# Fitting a minibinder around a tyrosine on oxidoreductase subunit E

A tyrosine stood out from a short helix on the target, offering a broad ring for nonpolar contact and a hydroxyl for hydrogen bonding. The target was NAD(P)H-dependent oxidoreductase subunit E from Niameybacter sp., and the binder was a helical protein of 94 residues. Every structure and binding outcome described here was computed, not measured.

Target sequence: MEVKVCVGSACYVKGSHEVIEELHEFIKMYHLEKQVVLKAAFCLGHCTEAVSVEIDGTVYGVPKEGVKDFFDQQIYRSVRPCK

Starting binder: SKNRMRNIFEEFRDQVVMLMRNSGEELSKSEVKRNLYDTVDAVAMLAPESALAARRIVEAGVALLDRRVGSEMVSADQYESIWNDMLELIDQLN

Computed backbone of the complex, before any changes:
């Protein structure tokens, strides 16, 4: 699974550095390093009030306060469907 | 101030280096240059008193990139090296 995080200036101001660090820590905590790959993205073309993150062609706006919810719903559920 | 500008430069370096090493992907020179100038924009928004200095530091970084990297693609180590030299230039601004 590829997770692309915008690293442009607008996303930096909205907290991309924090989003990236938190996603990286959640991936490590749940031992998903082999299933999930974080990538840099430039110019995702989505003007939001939050950090732009793309999975499988879908762009999400992730506020720095909402990284846990985003991880649980869009990453963890996708790579750990069974208990 | 110089401390705020330096922190912005560090965070730009760190976020992209982590992602490049995590993915194993290289960036094109054009992507690296865009990212360098994005740092100037961020300084202009968050520490505007340092915007002119940030632009001059980034212009030096672009020159270093063009001199040191002959290929179209830039590795994570080459990217980090350019940023570390820019941070060193910031530190020399008394």
């Amino acid at each position: 699974m590829e997770v692309k995080v915008c690293v442009g200036s607008a996303c930096y101001v909205k907290g991309s550095h924090e989003v990236i660090e938190e996603l990286h820590e959640f991936i490590k905590m749940y031992h998903l390093e082999k299933q999930v790959v974080l990538k840099a993205a430039f110019c995702l073309g989505h003007c939001t009030e939050a950090v732009s993150v793309e999975i499988d062609g879908t762009v999400y706006g992730v506020p720095k306060e909402g990284v846990k919810d985003f991880f649980d719903q869009q990453i963890y559920r996708s790579v750990r469907p069974c208990k | 101030s110089k401390n705020r500008m330096r922190n912005i430069f560090e965070e730009f370096r760190d976020q992209v280096v982590m992602l490049m090493r995590n993915s194993g992907e290289e960036l094109s020179k054009s992507e690296v240059k865009r990212n360098l100038y994005d740092t100037v924009d961020a300084v202009a928004m968050l520490a505007p008193e340092s915007a002119l200095a940030a632009r001059r530091i980034v212009e030096a970084g672009v020159a270093l990139l063009d001199r040191r990297v002959g290929s179209e693609m830039v590795s994570a180590d080459q990217y980090e090296s350019i940023w570390n030299d820019m941070l060193e230039l910031i530190d020399q601004l008394n």

That tyrosine was the target's Tyr12. The site ran from a loop holding Val7, past helical Ile20 and His24, to a strand carrying Lys39 and on to Phe42. Each round made several swaps in the parent sequence, the best design up to then, and was judged against it.

## The tyrosine and its surroundings

Round 1 changed phenylalanine 12 to arginine, asparagine 22 to isoleucine, glutamate 25 to glutamine and glutamate 31 to glutamine. In that order, the old residues had touched the target's Tyr12, hydrogen-bonded to its Leu38 backbone, formed a salt bridge with its Lys39 and rested on its Phe42. Predicted engagement of the target intensified, and this became the parent sequence.

Arg12 still lay against the tyrosine but also hydrogen-bonded to the target's Val7 backbone, something phenylalanine's side chain cannot do. Ile22 met the target's His24, Gln25 traded the salt bridge for a bond to its Ala40 backbone, and Gln31 stayed on its Phe42. No one swap could claim the gain.

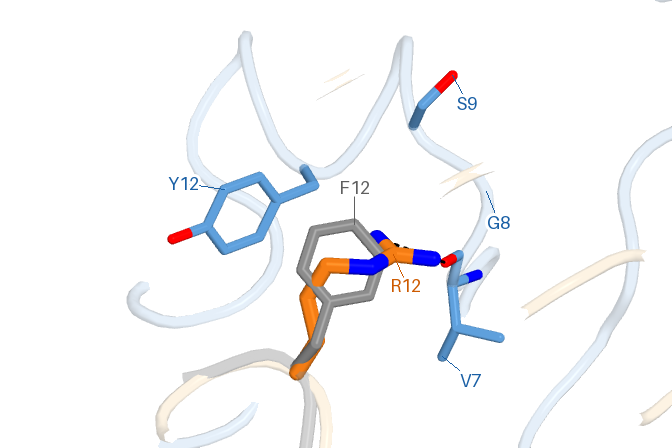
Phenylalanine 12 to arginine near the target's Val7 and Tyr12, with the old side chain gray, the new one orange and target residues blue. In every panel, a dashed line is a polar contact in that particular model; the text counts only contacts that most of the models share.

Round 2 changed asparagine 35 to phenylalanine and aspartate 38 to serine, at positions touching the target's Phe42 and Ser9, respectively. With these swapped in, the design ended up a weaker predicted binder and was dropped. Phe35 added contact with the target's Val7, but Ser38 only grazed its Ser9, and the binder's Gln25 lost some packing. Those losses may have outweighed the new ring.

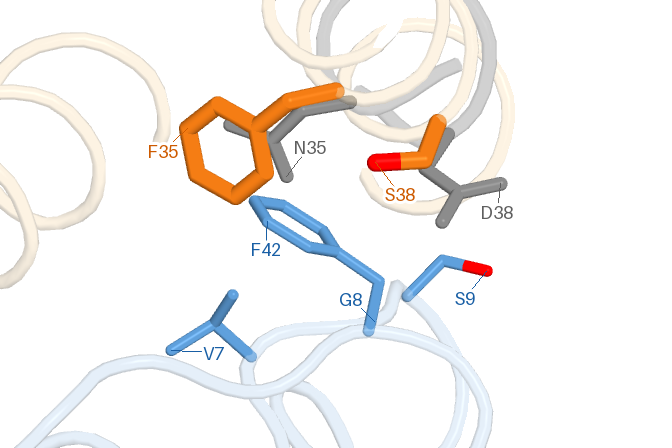
Asparagine 35 to phenylalanine and aspartate 38 to serine, beside the target's Val7, Ser9 and Phe42.

Round 3 took arginine 34 to threonine and alanine 42 to tryptophan. The arginine had brushed the target's Phe42, and the alanine had sat against its Tyr12. According to the prediction, the pair made the binder far worse at holding the target. Thr34 made no lasting contact. Trp42 reached the target's Ser9 and Tyr12, but the binder's Ile8, Glu11 and Arg12 all lost their packing against the tyrosine, suggesting that the bulky ring crowded them off.

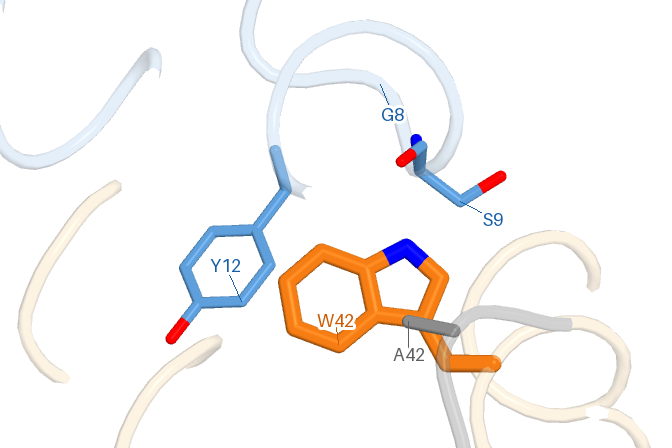
Alanine 42 to tryptophan, with the target's Gly8, Ser9 and Tyr12.

## Along the strand

Round 4 swapped serine 23 to threonine and aspartate 38 to glutamine, residues that had touched the target's Lys39 and Ser9. The computed verdict was a severely impaired binder. No reliable bound arrangement emerged, so there were no contacts to explain why.

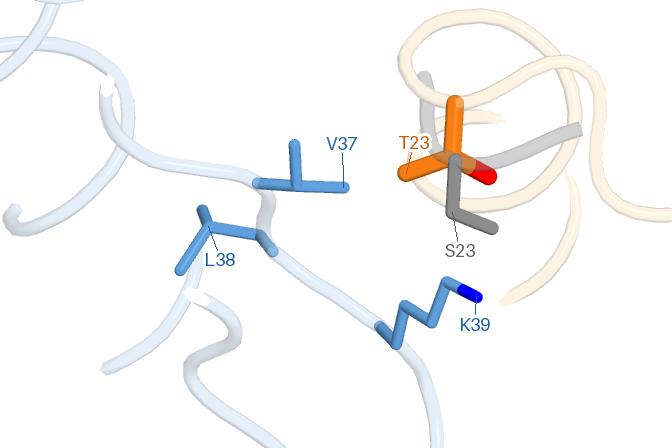
Serine 23 to threonine beside the target's Val37, Leu38 and Lys39.

Round 5 changed isoleucine 8 to tyrosine, serine 23 to aspartate, glutamine 25 to aspartate and asparagine 35 to tyrosine. On the target, the isoleucine had met Tyr12, the serine Lys39, the glutamine Lys39 and Ala40, and the asparagine Phe42. The predicted effect on binding was strongly detrimental. The binder's placement became uncertain, and any attraction between the new acids and the lysine was apparently not enough.

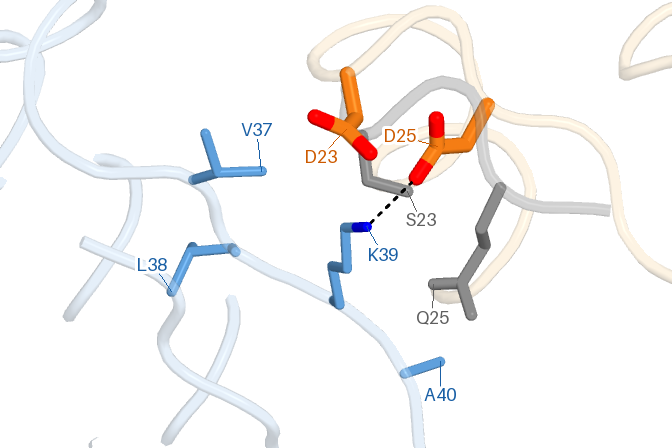
Serine 23 to aspartate and glutamine 25 to aspartate, along the target's Val37 to Ala40.

## The central patch and its edges

Round 6 changed glutamine 15 to methionine and, again, asparagine 35 to phenylalanine. The glutamine had lain against the target's Val7 and Ile20 and hydrogen-bonded to its Ser16, while the asparagine had touched its Phe42. Modelled engagement grew stronger, and both swaps entered the parent sequence.

Met15 gave up the hydrogen bond but spread across the target's Val7, Tyr12, His17 and Ile20, a surface that plausibly suited a flexible, nonpolar chain. Phe35 spanned the target's Val7 and Phe42, and the binder's Asp38 gained hydrogen bonds to the target's Ser9. Since Phe35 had also featured in round 2, its value seemed to depend on the accompanying swap.

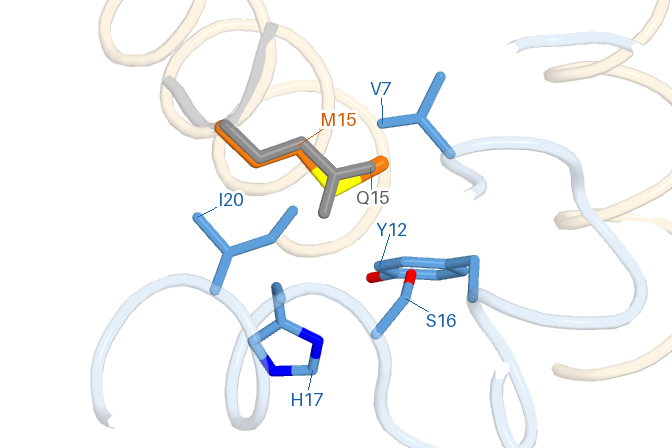
Glutamine 15 to methionine among the target's Val7, Tyr12, Ser16, His17 and Ile20.

Round 7 took glutamate 11 to phenylalanine and valine 16 to isoleucine. The glutamate had hydrogen-bonded to the target's Tyr12 and touched its His17, and the valine had met its Val7. Swapping these in left a much weaker predicted binder. Ile16 kept its contact and Phe11 touched the tyrosine, but the hydrogen bond was gone, and the binder's Arg12 and Met15 came away from the ring. The glutamate may have held the tyrosine in position for its neighbors.

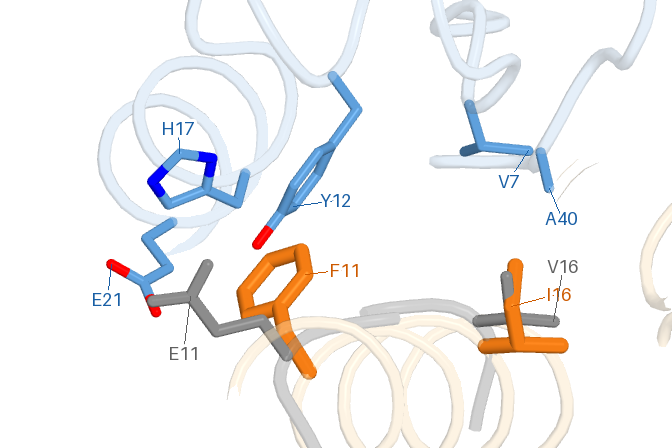
Glutamate 11 to phenylalanine and valine 16 to isoleucine, near the target's Val7, Tyr12 and His17.

Round 8 changed methionine 18 to threonine and glutamine 25 to glutamate. The methionine had covered the target's Ile20 and His24, and the glutamine had bonded to its Ala40 backbone. The prediction had this variant holding the target better, and it became the parent sequence.

Glu25 restored the original salt bridge to the target's Lys39. Thr18 only skimmed the target's His24, but the binder's Met15 and Ile22 picked up the target's Ser16 and Leu38, respectively. Charge pairing, a closer fit beside the smaller threonine, or both could have helped.

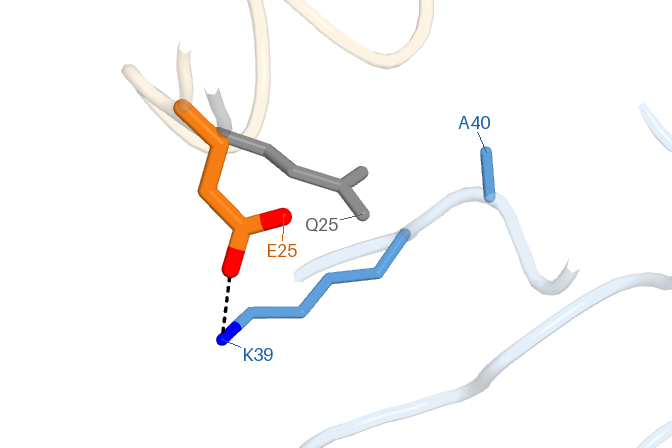
Glutamine 25 to glutamate beside the target's Lys39 and Ala40.

Round 9 swapped glutamate 11 to methionine and leucine 19 to alanine. The glutamate had bonded to the target's Tyr12, and the leucine had nestled among its Ile20, Leu38, Lys39 and Ala40. The predicted verdict was a badly impaired binder, with no trustworthy docking. Losing a hydrogen bond and leaving a nonpolar hollow unfilled were both plausible causes.

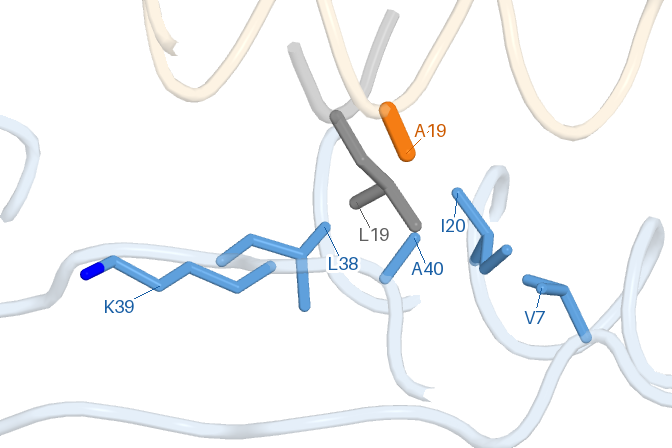
Leucine 19 to alanine, with the target's Val7, Ile20, Leu38, Lys39 and Ala40.

## The serine rim and the leucine's hollow

Round 10 changed aspartate 38 to serine and serine 50 to glutamate. The aspartate had touched the target's Gly8 and bonded to its Ser9, while the serine had no regular partner. The computed effect on binding was about neutral, and the parent sequence stayed. Ser38 made only faint contact with the target's Ser9, and Glu50 made no lasting contact. The aspartate's hydrogen bonds thus looked dispensable here, which argued against blaming round 2 on Ser38 alone.

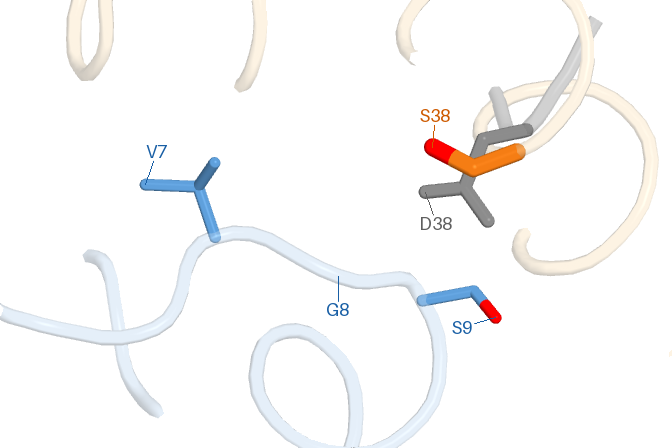
Aspartate 38 to serine beside the target's Val7, Gly8 and Ser9.

Round 11 combined glutamate 11 to tyrosine, arginine 12 to tyrosine, leucine 19 to isoleucine and aspartate 38 to serine. On the target, the first two had flanked Tyr12, the leucine had sat between Ile20 and the strand, and the aspartate had bonded to Ser9. Predicted engagement waned sharply, leaving no dependable model of the complex. Serine had just been tolerated, so suspicion fell on the new rings and the differently branched isoleucine.

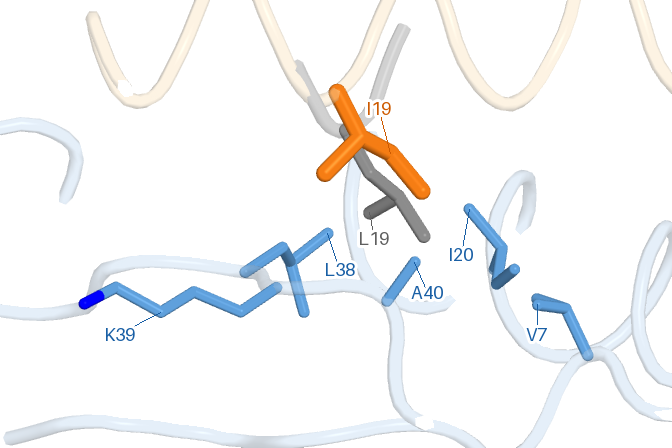
Leucine 19 to isoleucine near the target's Ile20, Leu38, Lys39 and Ala40.

Round 12 changed asparagine 7 to aspartate, valine 16 to threonine, leucine 19 to tyrosine and alanine 42 to valine. The asparagine had grazed the target's Tyr12 and the alanine had rested on it; the valine had met its Val7, and the leucine its Ile20 and strand. With these swaps the design ended up a far weaker predicted binder, and its position was unresolved. Extra bulk at 19 or 42, or a hydroxyl facing the target's Val7, may have spoiled the fit.

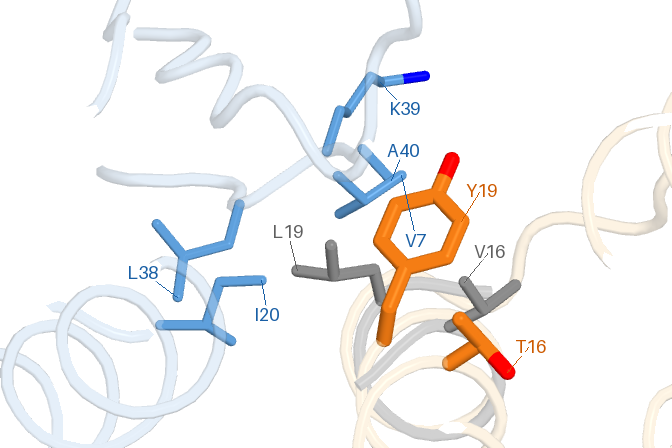
Leucine 19 to tyrosine and valine 16 to threonine, with the target's Val7, Ile20 and Leu38.

Round 13 took glutamate 11 to aspartate, aspartate 14 to valine, leucine 19 to glutamine and isoleucine 22 to glutamate. Their target partners had included, in order, Tyr12, His17 (faintly), Ile20, and both His24 and Leu38. According to the prediction, the binder became much worse at holding the target. No convincing complex formed, though a shorter acid at 11 and polar groups against nonpolar surface were reasonable suspects.

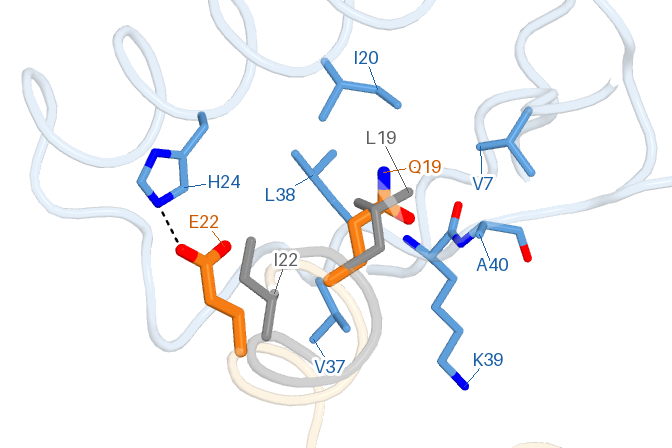
Leucine 19 to glutamine and isoleucine 22 to glutamate, near the target's Ile20, His24 and Leu38.

## The binder's loop and the helix leading into it

Round 14 swapped leucine 27 to tyrosine and tryptophan 83 to phenylalanine. The leucine had touched the target's Phe42, while the tryptophan had no consistent target contact. The modelled verdict was an equivalent binder, so the parent sequence remained. Tyr27 met the same target residue and Phe83 found no partner, suggesting room for a ring at 27 but little reward.

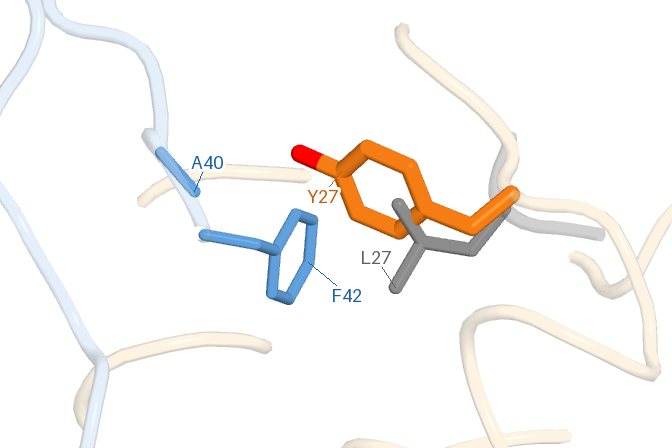
Leucine 27 to tyrosine beside the target's Ala40 and Phe42.

Round 15 changed aspartate 14 to glutamate, leucine 19 to valine, leucine 27 to phenylalanine and aspartate 41 to glycine. The aspartates had brushed the target's His17 and Ser9, Leu19 had filled the hollow by its Ile20, and Leu27 had met its Phe42. The predicted effect was heavily detrimental.

Phe27 and Gly41 kept similar contacts, but Val19 no longer reached the target's Leu38, and Glu14 came close to its like-charged Glu21. Poorer filling and repulsion probably contributed, and glycine may have loosened the helix.

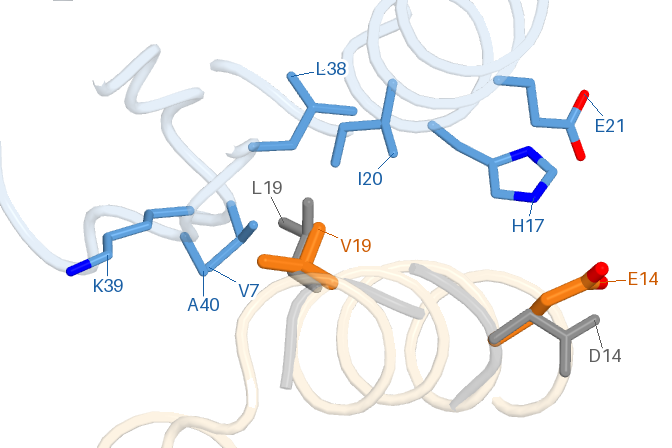
Leucine 19 to valine and aspartate 14 to glutamate, with the target's Ile20, Glu21 and Leu38.

Round 16 changed isoleucine 8 to leucine, isoleucine 22 to methionine, serine 23 to aspartate and glutamate 25 to aspartate. Ile8 had touched the target's Tyr12, Ile22 its His24 and Leu38, and the other two its Lys39. Computed engagement waned, and the variant was set aside.

Leu8 and Met22 kept their partners. Asp23 took over the salt bridge while the shorter Asp25 hardly reached the lysine, and the binder's Ala42 slipped from the target's Tyr12 to its Ser9. Relocating the charge may have nudged the binder out of register.

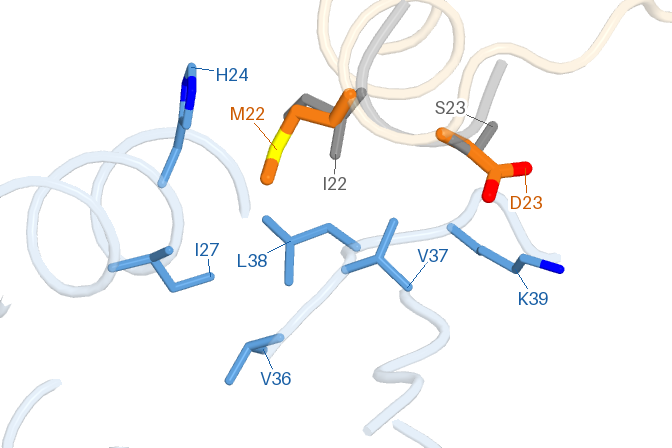
Isoleucine 22 to methionine and serine 23 to aspartate, near the target's His24, Leu38 and Lys39.

Round 17 returned arginine 12 to phenylalanine and isoleucine 22 to asparagine. The arginine had contacted the target's Tyr12 and Val7 backbone, and the isoleucine its His24 and Leu38. Swapping the originals back gave a far weaker predicted binder.

Phe12 kept the tyrosine contact but lost the backbone hydrogen bond. Asn22 bonded to the target's Leu38 backbone but left its His24, and the binder's Val16 and Leu27 lost their contacts. This supported Arg12 and Ile22 as a pair, without separating their contributions.

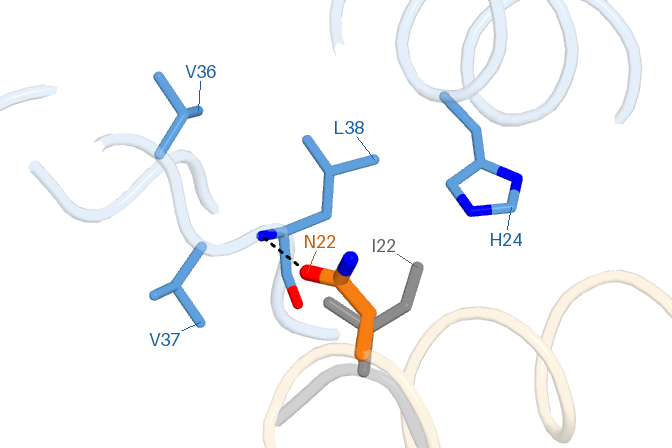
Isoleucine 22 to asparagine beside the target's His24, Val36, Val37 and Leu38.

## What this target wants

The best design was the parent sequence from round 8, predicted to bind far better than the start, with a confidently modelled interface. It carried Arg12, Met15, Thr18, Ile22, Gln31 and Phe35 as its changes.

Final binder: SKNRMRNIFEERRDMVVTLMRISGEELSKSQVKRFLYDTVDAVAMLAPESALAARRIVEAGVALLDRRVGSEMVSADQYESIWNDMLELIDQLN

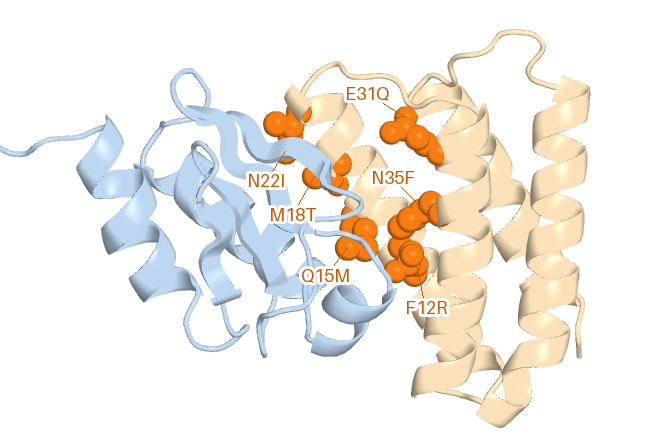
The final complex, with the target pale blue, the binder pale orange and side chains that differ from the start as orange spheres.

Around the target's Tyr12, the predictions favored a binder with hydrogen-bonding glutamate at 11, arginine reaching the backbone from 12 and a small alanine at 42, with Ile8 and Leu46 completing the enclosure. Across the target's Val7 and Ile20, they favored nonpolar side chains: methionine at 15, valine at 16 and leucine at 19. Toward the strand, they favored isoleucine at 22, a small serine at 23, glutamate at 25 to pair with the target's Lys39, and phenylalanine at 35 against its Phe42. Binder positions 27 and 38 looked more forgiving.

The predictions counseled against extra bulk at 42, a longer acid at 14, and above all replacing Glu11 or Leu19. Every variant that altered either of those two was predicted to bind far worse, although each carried other swaps as well.